Q: The target is a YCII-related domain-containing protein from Chlorellaceae, possibly just one domain of it: MQASAASGNTYHVLQYKFVPDMETKRAPVRQAHLDYLKNLADEKKLAMGGALVEPLDSSLLIFRNISKEEVEKIAVEDPYTKGDLVAEWTVRRYMRVVGDAE

The starting minibinder is: QRLRFSRRALRRYIRREQSFLAIFLKSIRANAREFARRNPGPGGRRKLRRFVRRRFRNFFKQRRIARRLFLRRMRQRR

How does it sit?

A: Every structure and outcome here is computed, with no binding measurements behind it. Two binder helices meet the target. On the first, Phe20, Ile23, Phe24 and Ser27 cover the target's Lys82 to Asp84. On the second, Asn58 and Lys61 hydrogen-bond to the backbone of a target strand, while Gln62 and Ile65 lie against that strand's Trp89. The binder's Arg55, Arg68 and Arg72 pair with the target's Asp84, Glu72 and Glu69, respectively.

Q: The first candidate gives the binder serine in place of Glu34, phenylalanine in place of Gln62 and arginine in place of Ile65. What happens?

A: It is predicted to destabilize the complex greatly, leaving no reliable pose. Glu34 can no longer pair with the target's Lys25, and both neighbours of the target's Trp89 change. A charge at the greasy position 65 may be costly, but no swap is isolated.

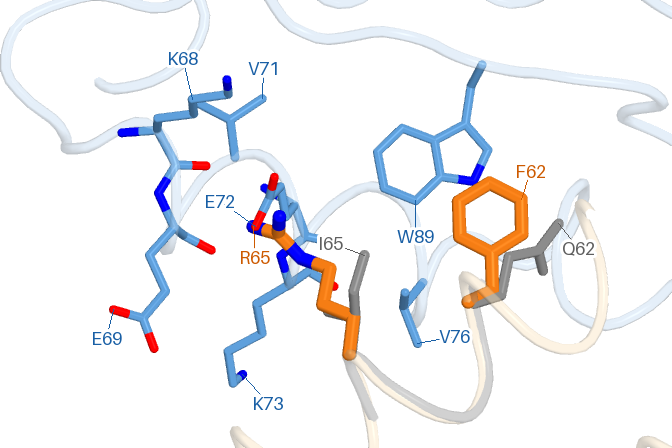
Phenylalanine in place of Gln62 and arginine in place of Ile65, overlaid on the earlier pose near the target's Val76 and Trp89, with old side chains gray, new ones orange and target residues blue. In every panel, a dashed line is a polar contact in that particular model; some don't hold up in repeat predictions, and the text doesn't count them.

Q: What about leucine in place of Asn58?

A: That swap is predicted to destabilize the complex, and the pose becomes uncertain. Asparagine hydrogen-bonds to the backbone of the target's Ala87. Leucine's side chain cannot, which probably explains the loss.

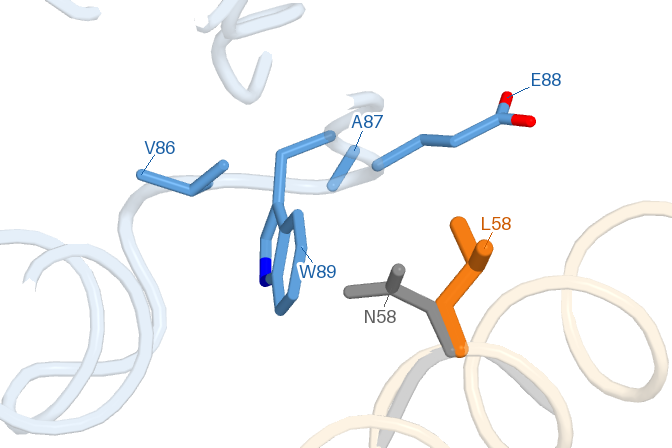
Leucine in place of Asn58, overlaid on the earlier pose beside the target's Val86 to Trp89.

Q: And leucine in place of Arg16?

A: Predicted stability is about the same. Neither residue holds a steady contact with the target, and the parent sequence stays.

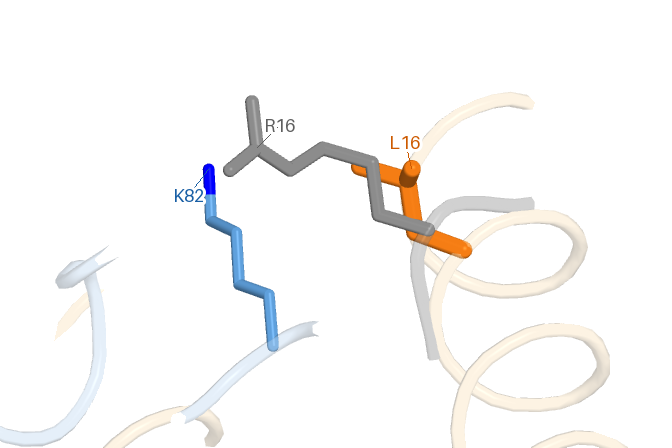
Leucine in place of Arg16, with the target's Lys82.

Q: Suppose we combine leucine in place of Arg54, aspartate in place of Asn58 and phenylalanine in place of Gln62.

A: The trio is predicted to destabilize the complex severely, with no trustworthy pose. Removing Arg54 should ease repulsion from the target's Lys17, but aspartate lacks asparagine's hydrogen-bond donor and phenylalanine adds bulk near the target's Trp89. Their shares cannot be separated.

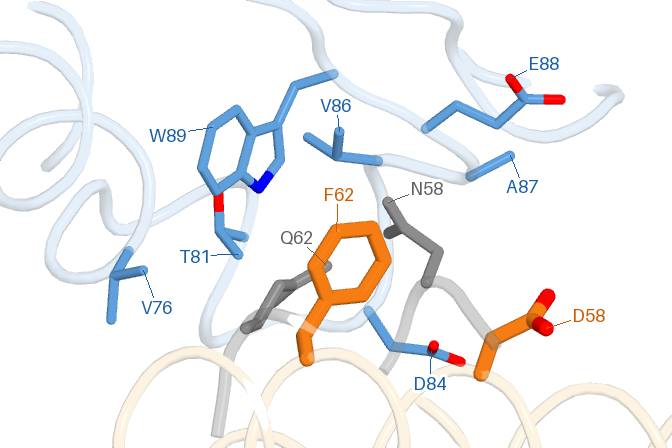
Phenylalanine in place of Gln62 and aspartate in place of Asn58, near the target's Thr81, Ala87 and Trp89.

Q: How does aspartate in place of Asn31 fare?

A: It is predicted to stabilize the complex greatly, and this candidate becomes the parent sequence. Asparagine only grazes the target's Val19 and Lys25, whereas aspartate forms a salt bridge with Lys25, taking over from the binder's Glu34. Elsewhere, the binder's Phe51, Asn58 and Gln62 gain contacts with the target's Pro20, Val86 backbone and Trp89, respectively. A better-placed charge seems to settle the wider interface.

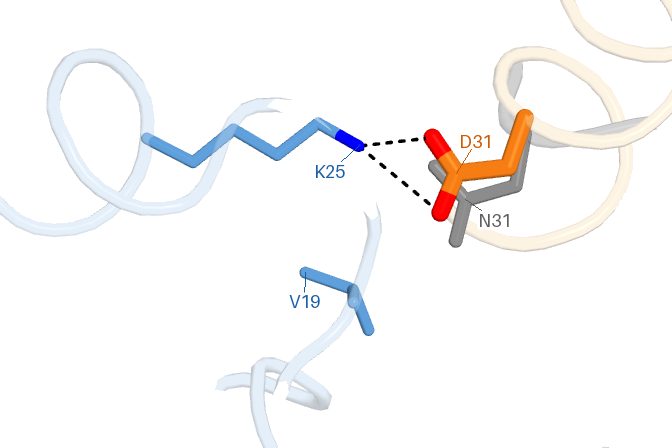
Aspartate in place of Asn31, with the target's Val19 and Lys25.

Q: Next come tryptophan in place of Phe20, alanine in place of Ile23 and isoleucine in place of Ala66.

A: Together they are predicted to destabilize the complex sharply, and no dependable pose emerges. In the parent sequence, Phe20 and Ile23 rest on the target's Lys82 and Gly83, while Ala66 skims its Val76. Resizing all three may spoil the fit.

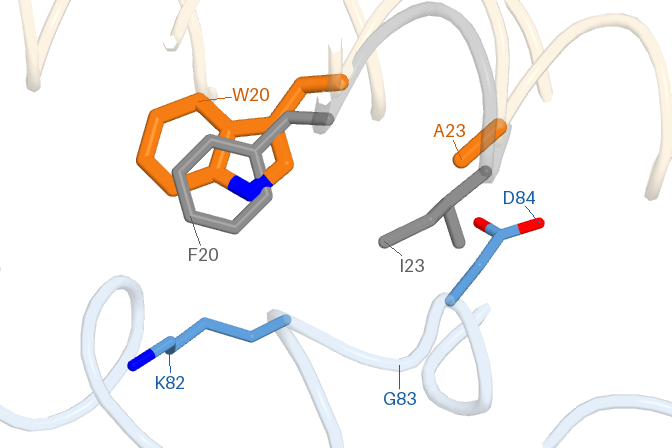
Alanine in place of Ile23 and tryptophan in place of Phe20, by the target's Lys82 to Asp84.

Q: What does valine in place of Ile65 do?

A: It is predicted to destabilize the complex. The shorter side chain still meets the target's Glu72 and Val76 but loses Trp89, as does the hydrogen bond from the binder's Gln62. In this parent sequence, isoleucine's extra carbon appears to help reach the ring.

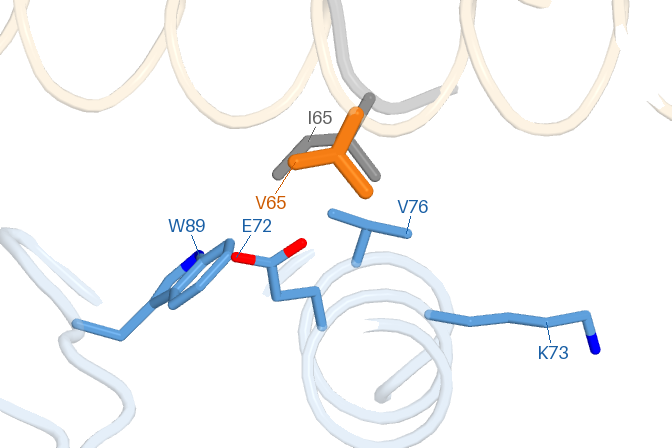
Valine in place of Ile65, among the target's Glu72, Lys73, Val76 and Trp89.

Q: Now take glutamine in place of Arg38, isoleucine in place of Gln62 and glutamine in place of Arg78.

A: This candidate is predicted to stabilize the complex, and all three swaps carry forward. Isoleucine keeps glutamine's contacts with the target's Val76, Thr81 and Trp89, a largely nonpolar patch that plausibly suits it. The hydrogen bond to Trp89 passes to the binder's Asn58. Position 38 gives up a salt bridge with the target's Asp21, and position 78 has no steady contact either way. No single swap can be credited.

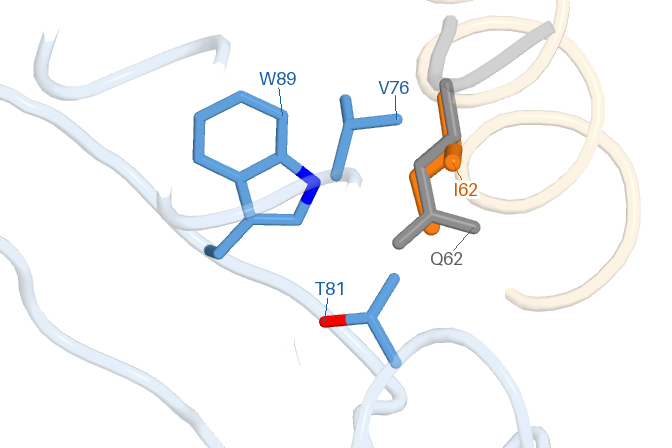
Isoleucine in place of Gln62, with the target's Val76, Thr81 and Trp89.

Q: What of arginine in place of Ile23, alanine in place of Arg55 and valine in place of Ile65?

A: They are predicted to destabilize the complex heavily, leaving its arrangement in doubt. Alanine cannot keep Arg55's salt bridge with the target's Asp84, a long charged chain replaces the cover over its Gly83, and position 65 shrinks. Any of these could contribute.

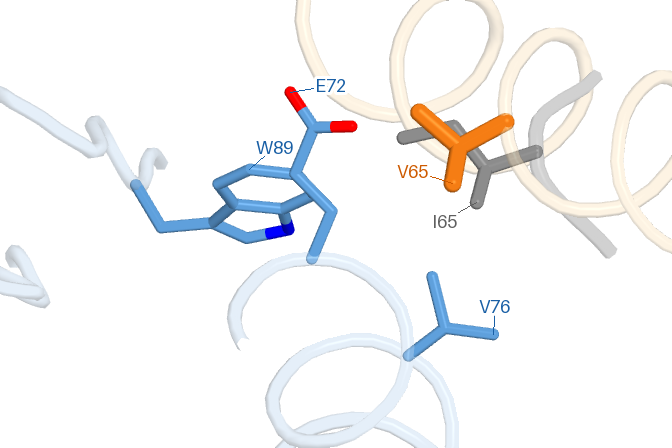
Valine in place of Ile65, near the target's Glu72, Val76 and Trp89.

Q: And histidine in place of Phe20, asparagine in place of Phe24 and lysine in place of Arg54?

A: This set is predicted to destabilize the complex greatly, with no credible pose. The phenylalanines lie against the target's Lys82 and Asp84, and smaller polar residues may cover them poorly. Lysine keeps the charge of Arg54, which pairs with the target's Glu88, but its effect is not isolated.

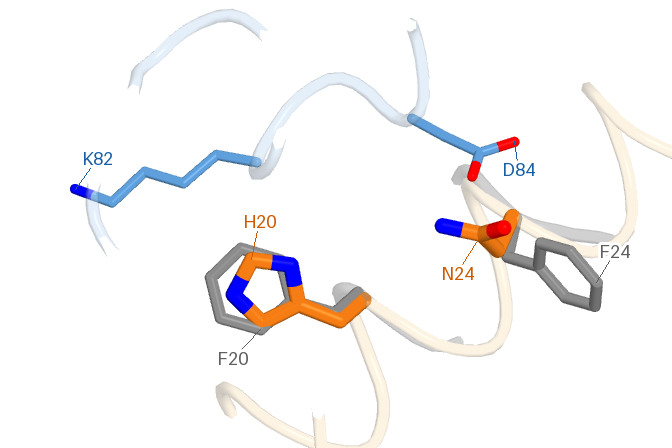
Histidine in place of Phe20 and asparagine in place of Phe24, overlaid on the earlier pose by the target's Lys82 and Asp84.

Q: Consider arginine in place of Leu25 with tyrosine in place of Phe51.

A: The pair is predicted to destabilize the complex by a wide margin. Tyrosine only brushes the target's Pro20, where phenylalanine sits snugly, and binder position 25 has no steady target contact before or after. These contacts hardly explain so large a loss.

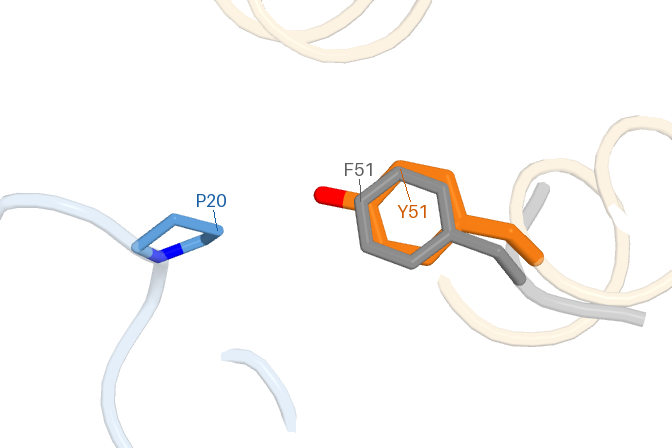
Tyrosine in place of Phe51, beside the target's Pro20.

Q: What follows from arginine in place of Ser27, phenylalanine in place of Ile62 and phenylalanine in place of Leu69?

A: The candidate is predicted to destabilize the complex. Yet Phe62 additionally reaches the target's Ala75 and Val86, and Phe69 its Glu69. Arg27 hydrogen-bonds to the target backbone at Gly83 and Asp84 but brings a positive charge near the target's Lys25. That repulsion, or crowding by the rings, may outweigh the added contacts.

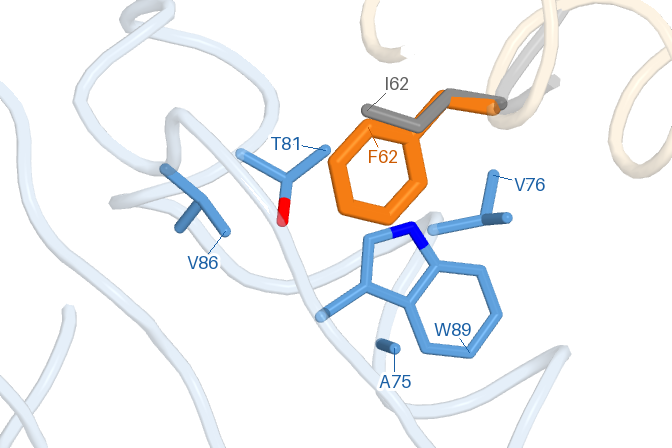
Phenylalanine in place of Ile62, among the target's Ala75, Val76, Thr81, Val86 and Trp89.

Q: How about glutamate in place of Ile23, leucine in place of Phe51 and methionine in place of Ile62?

A: These are predicted to destabilize the complex severely, and the pose is unresolved. They alter the residues lying on the target's Gly83, Pro20 and Trp89, respectively. Glutamate near the target's Asp84 is one suspect among the three.

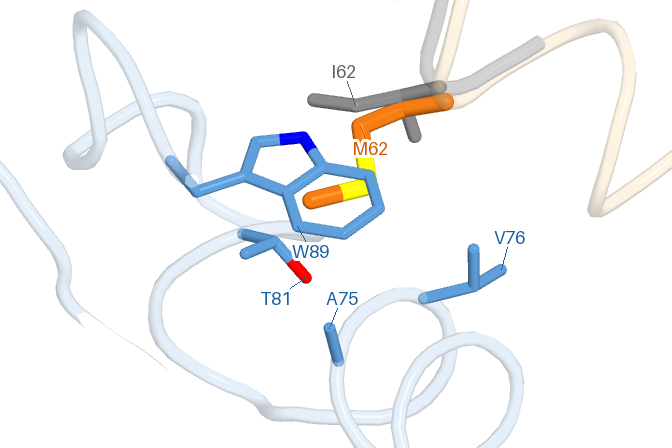
Methionine in place of Ile62, near the target's Ala75, Val76, Thr81 and Trp89.

Q: Then methionine in place of Arg54, with serine in place of Arg63?

A: The two are predicted to stabilize the complex, and both enter the parent sequence. Arg54 pairs with the target's Glu88 but also sits near its positive Lys17. Neutral methionine drops both interactions and just grazes the target's Ala87 and Glu88. Position 63 has no steady contact either way. Relief of repulsion is plausible, though neither swap is isolated.

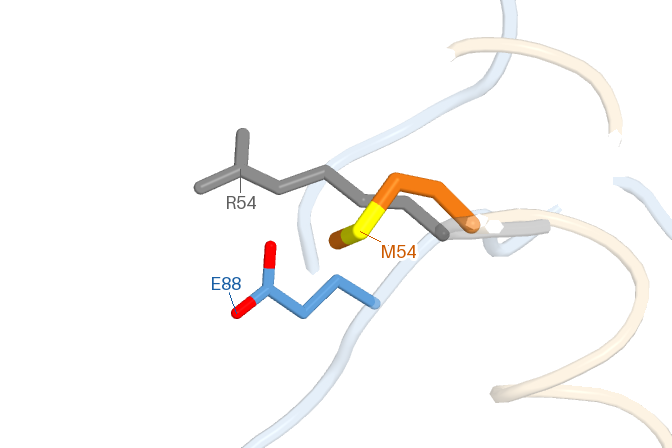
Methionine in place of Arg54, with the target's Glu88.

Q: What about glutamate in place of Arg73?

A: Predicted stability barely moves, so the swap is not kept. It removes a like charge near the target's Lys73, but glutamate finds no steady partner.

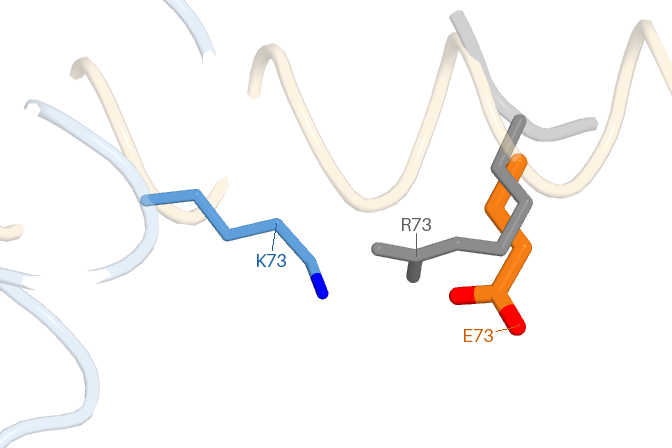
Glutamate in place of the binder's Arg73, with the target's Lys73.

Q: And tryptophan in place of Arg72?

A: That alone is predicted to destabilize the complex greatly. Arginine lies along the target's Glu69 and forms a salt bridge with it, while tryptophan makes no lasting contact. The binder's Asn58 and Ile62 also lose the target's Trp89, suggesting that this charge pair anchors the helix.

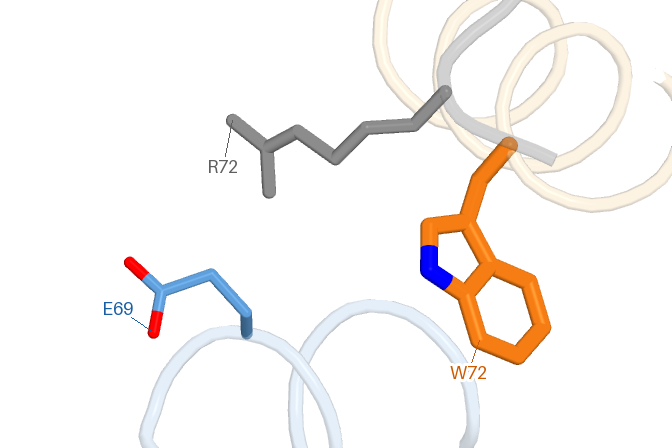
Tryptophan in place of the binder's Arg72, with the target's Glu69.

Q: What does tyrosine in place of Phe51 do by itself?

A: It leaves predicted stability essentially unchanged and is not adopted. Contact with the target's Pro20 again fades, apparently at little cost. This points to arginine in place of Leu25 as the earlier problem, although the parent sequence has since changed.

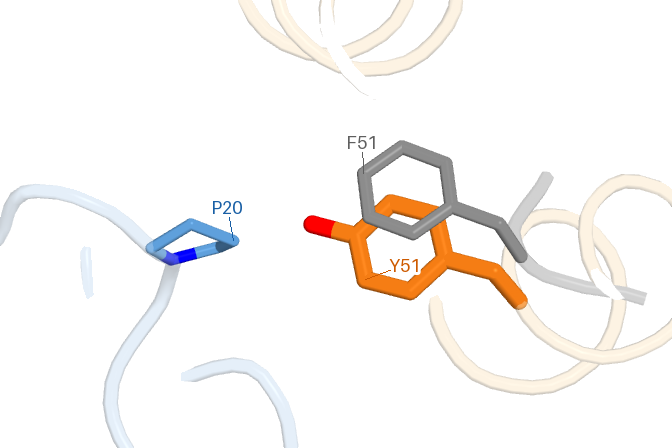
Tyrosine in place of Phe51, next to the target's Pro20.

Q: And alanine in place of Glu34 with valine in place of Ile65?

A: No appreciable change in stability is predicted, and the parent sequence stands. Position 34 has no steady target contact before or after. This time valine keeps the target's Glu72, Val76 and Trp89, so its effect seems to depend on the surrounding residues.

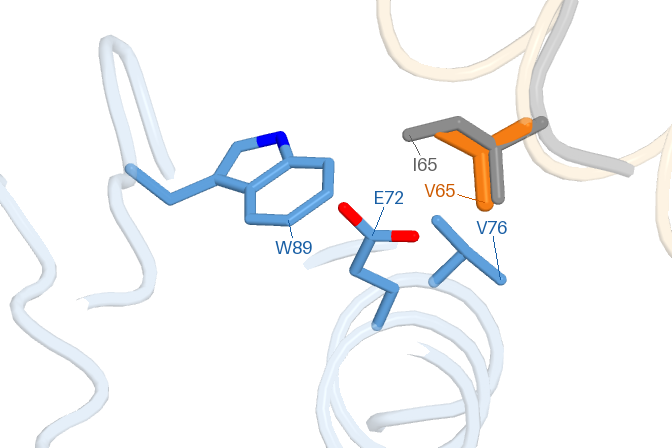
Valine in place of Ile65, with the target's Glu72, Val76 and Trp89.

Q: Which design comes out best?

A: The one carrying Asp31, Gln38, Met54, Ile62, Ser63 and Gln78. It is predicted to stabilize the complex greatly relative to the start, with a confidently modelled interface: QRLRFSRRALRRYIRREQSFLAIFLKSIRADAREFARQNPGPGGRRKLRRFVRMRFRNFFKISRIARRLFLRRMRQRQ

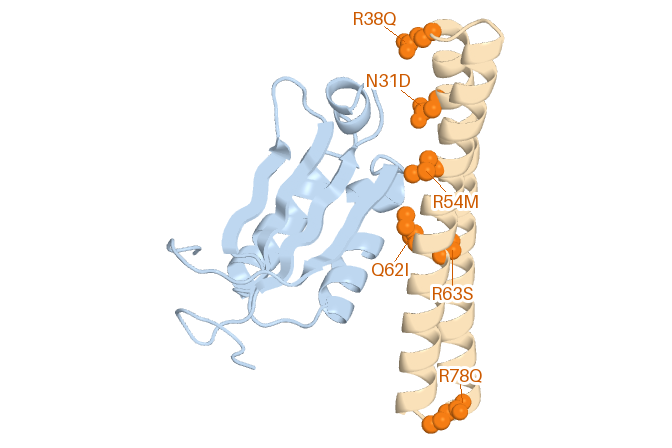
The whole final complex, with the target pale blue, the binder pale orange and side chains that differ from the start as orange spheres.

Q: What does this target want from a binder?

A: The predictions favor aspartate at binder position 31 facing the target's Lys25, arginine at 72 facing its Glu69, and asparagine at 58 hydrogen-bonding along its strand. Single swaps support each. They also favor side chains at 62 and 65 that reach the target's Val76 and Trp89, with isoleucine serving at both.

On weaker evidence from combined swaps, they favor nonpolar residues at binder positions 20, 23 and 24 over the target's Lys82 to Asp84, Arg55 against its Asp84, and a neutral residue at 54 near its Lys17. The binder's Lys61 and Arg68 hold their contacts but are never varied.

The predictions argue against hydrophobic replacements at 58 or 72 and, less firmly, against charges at 23 or 65, arginine at 25 or 27, and adding bulk merely to touch more of the target.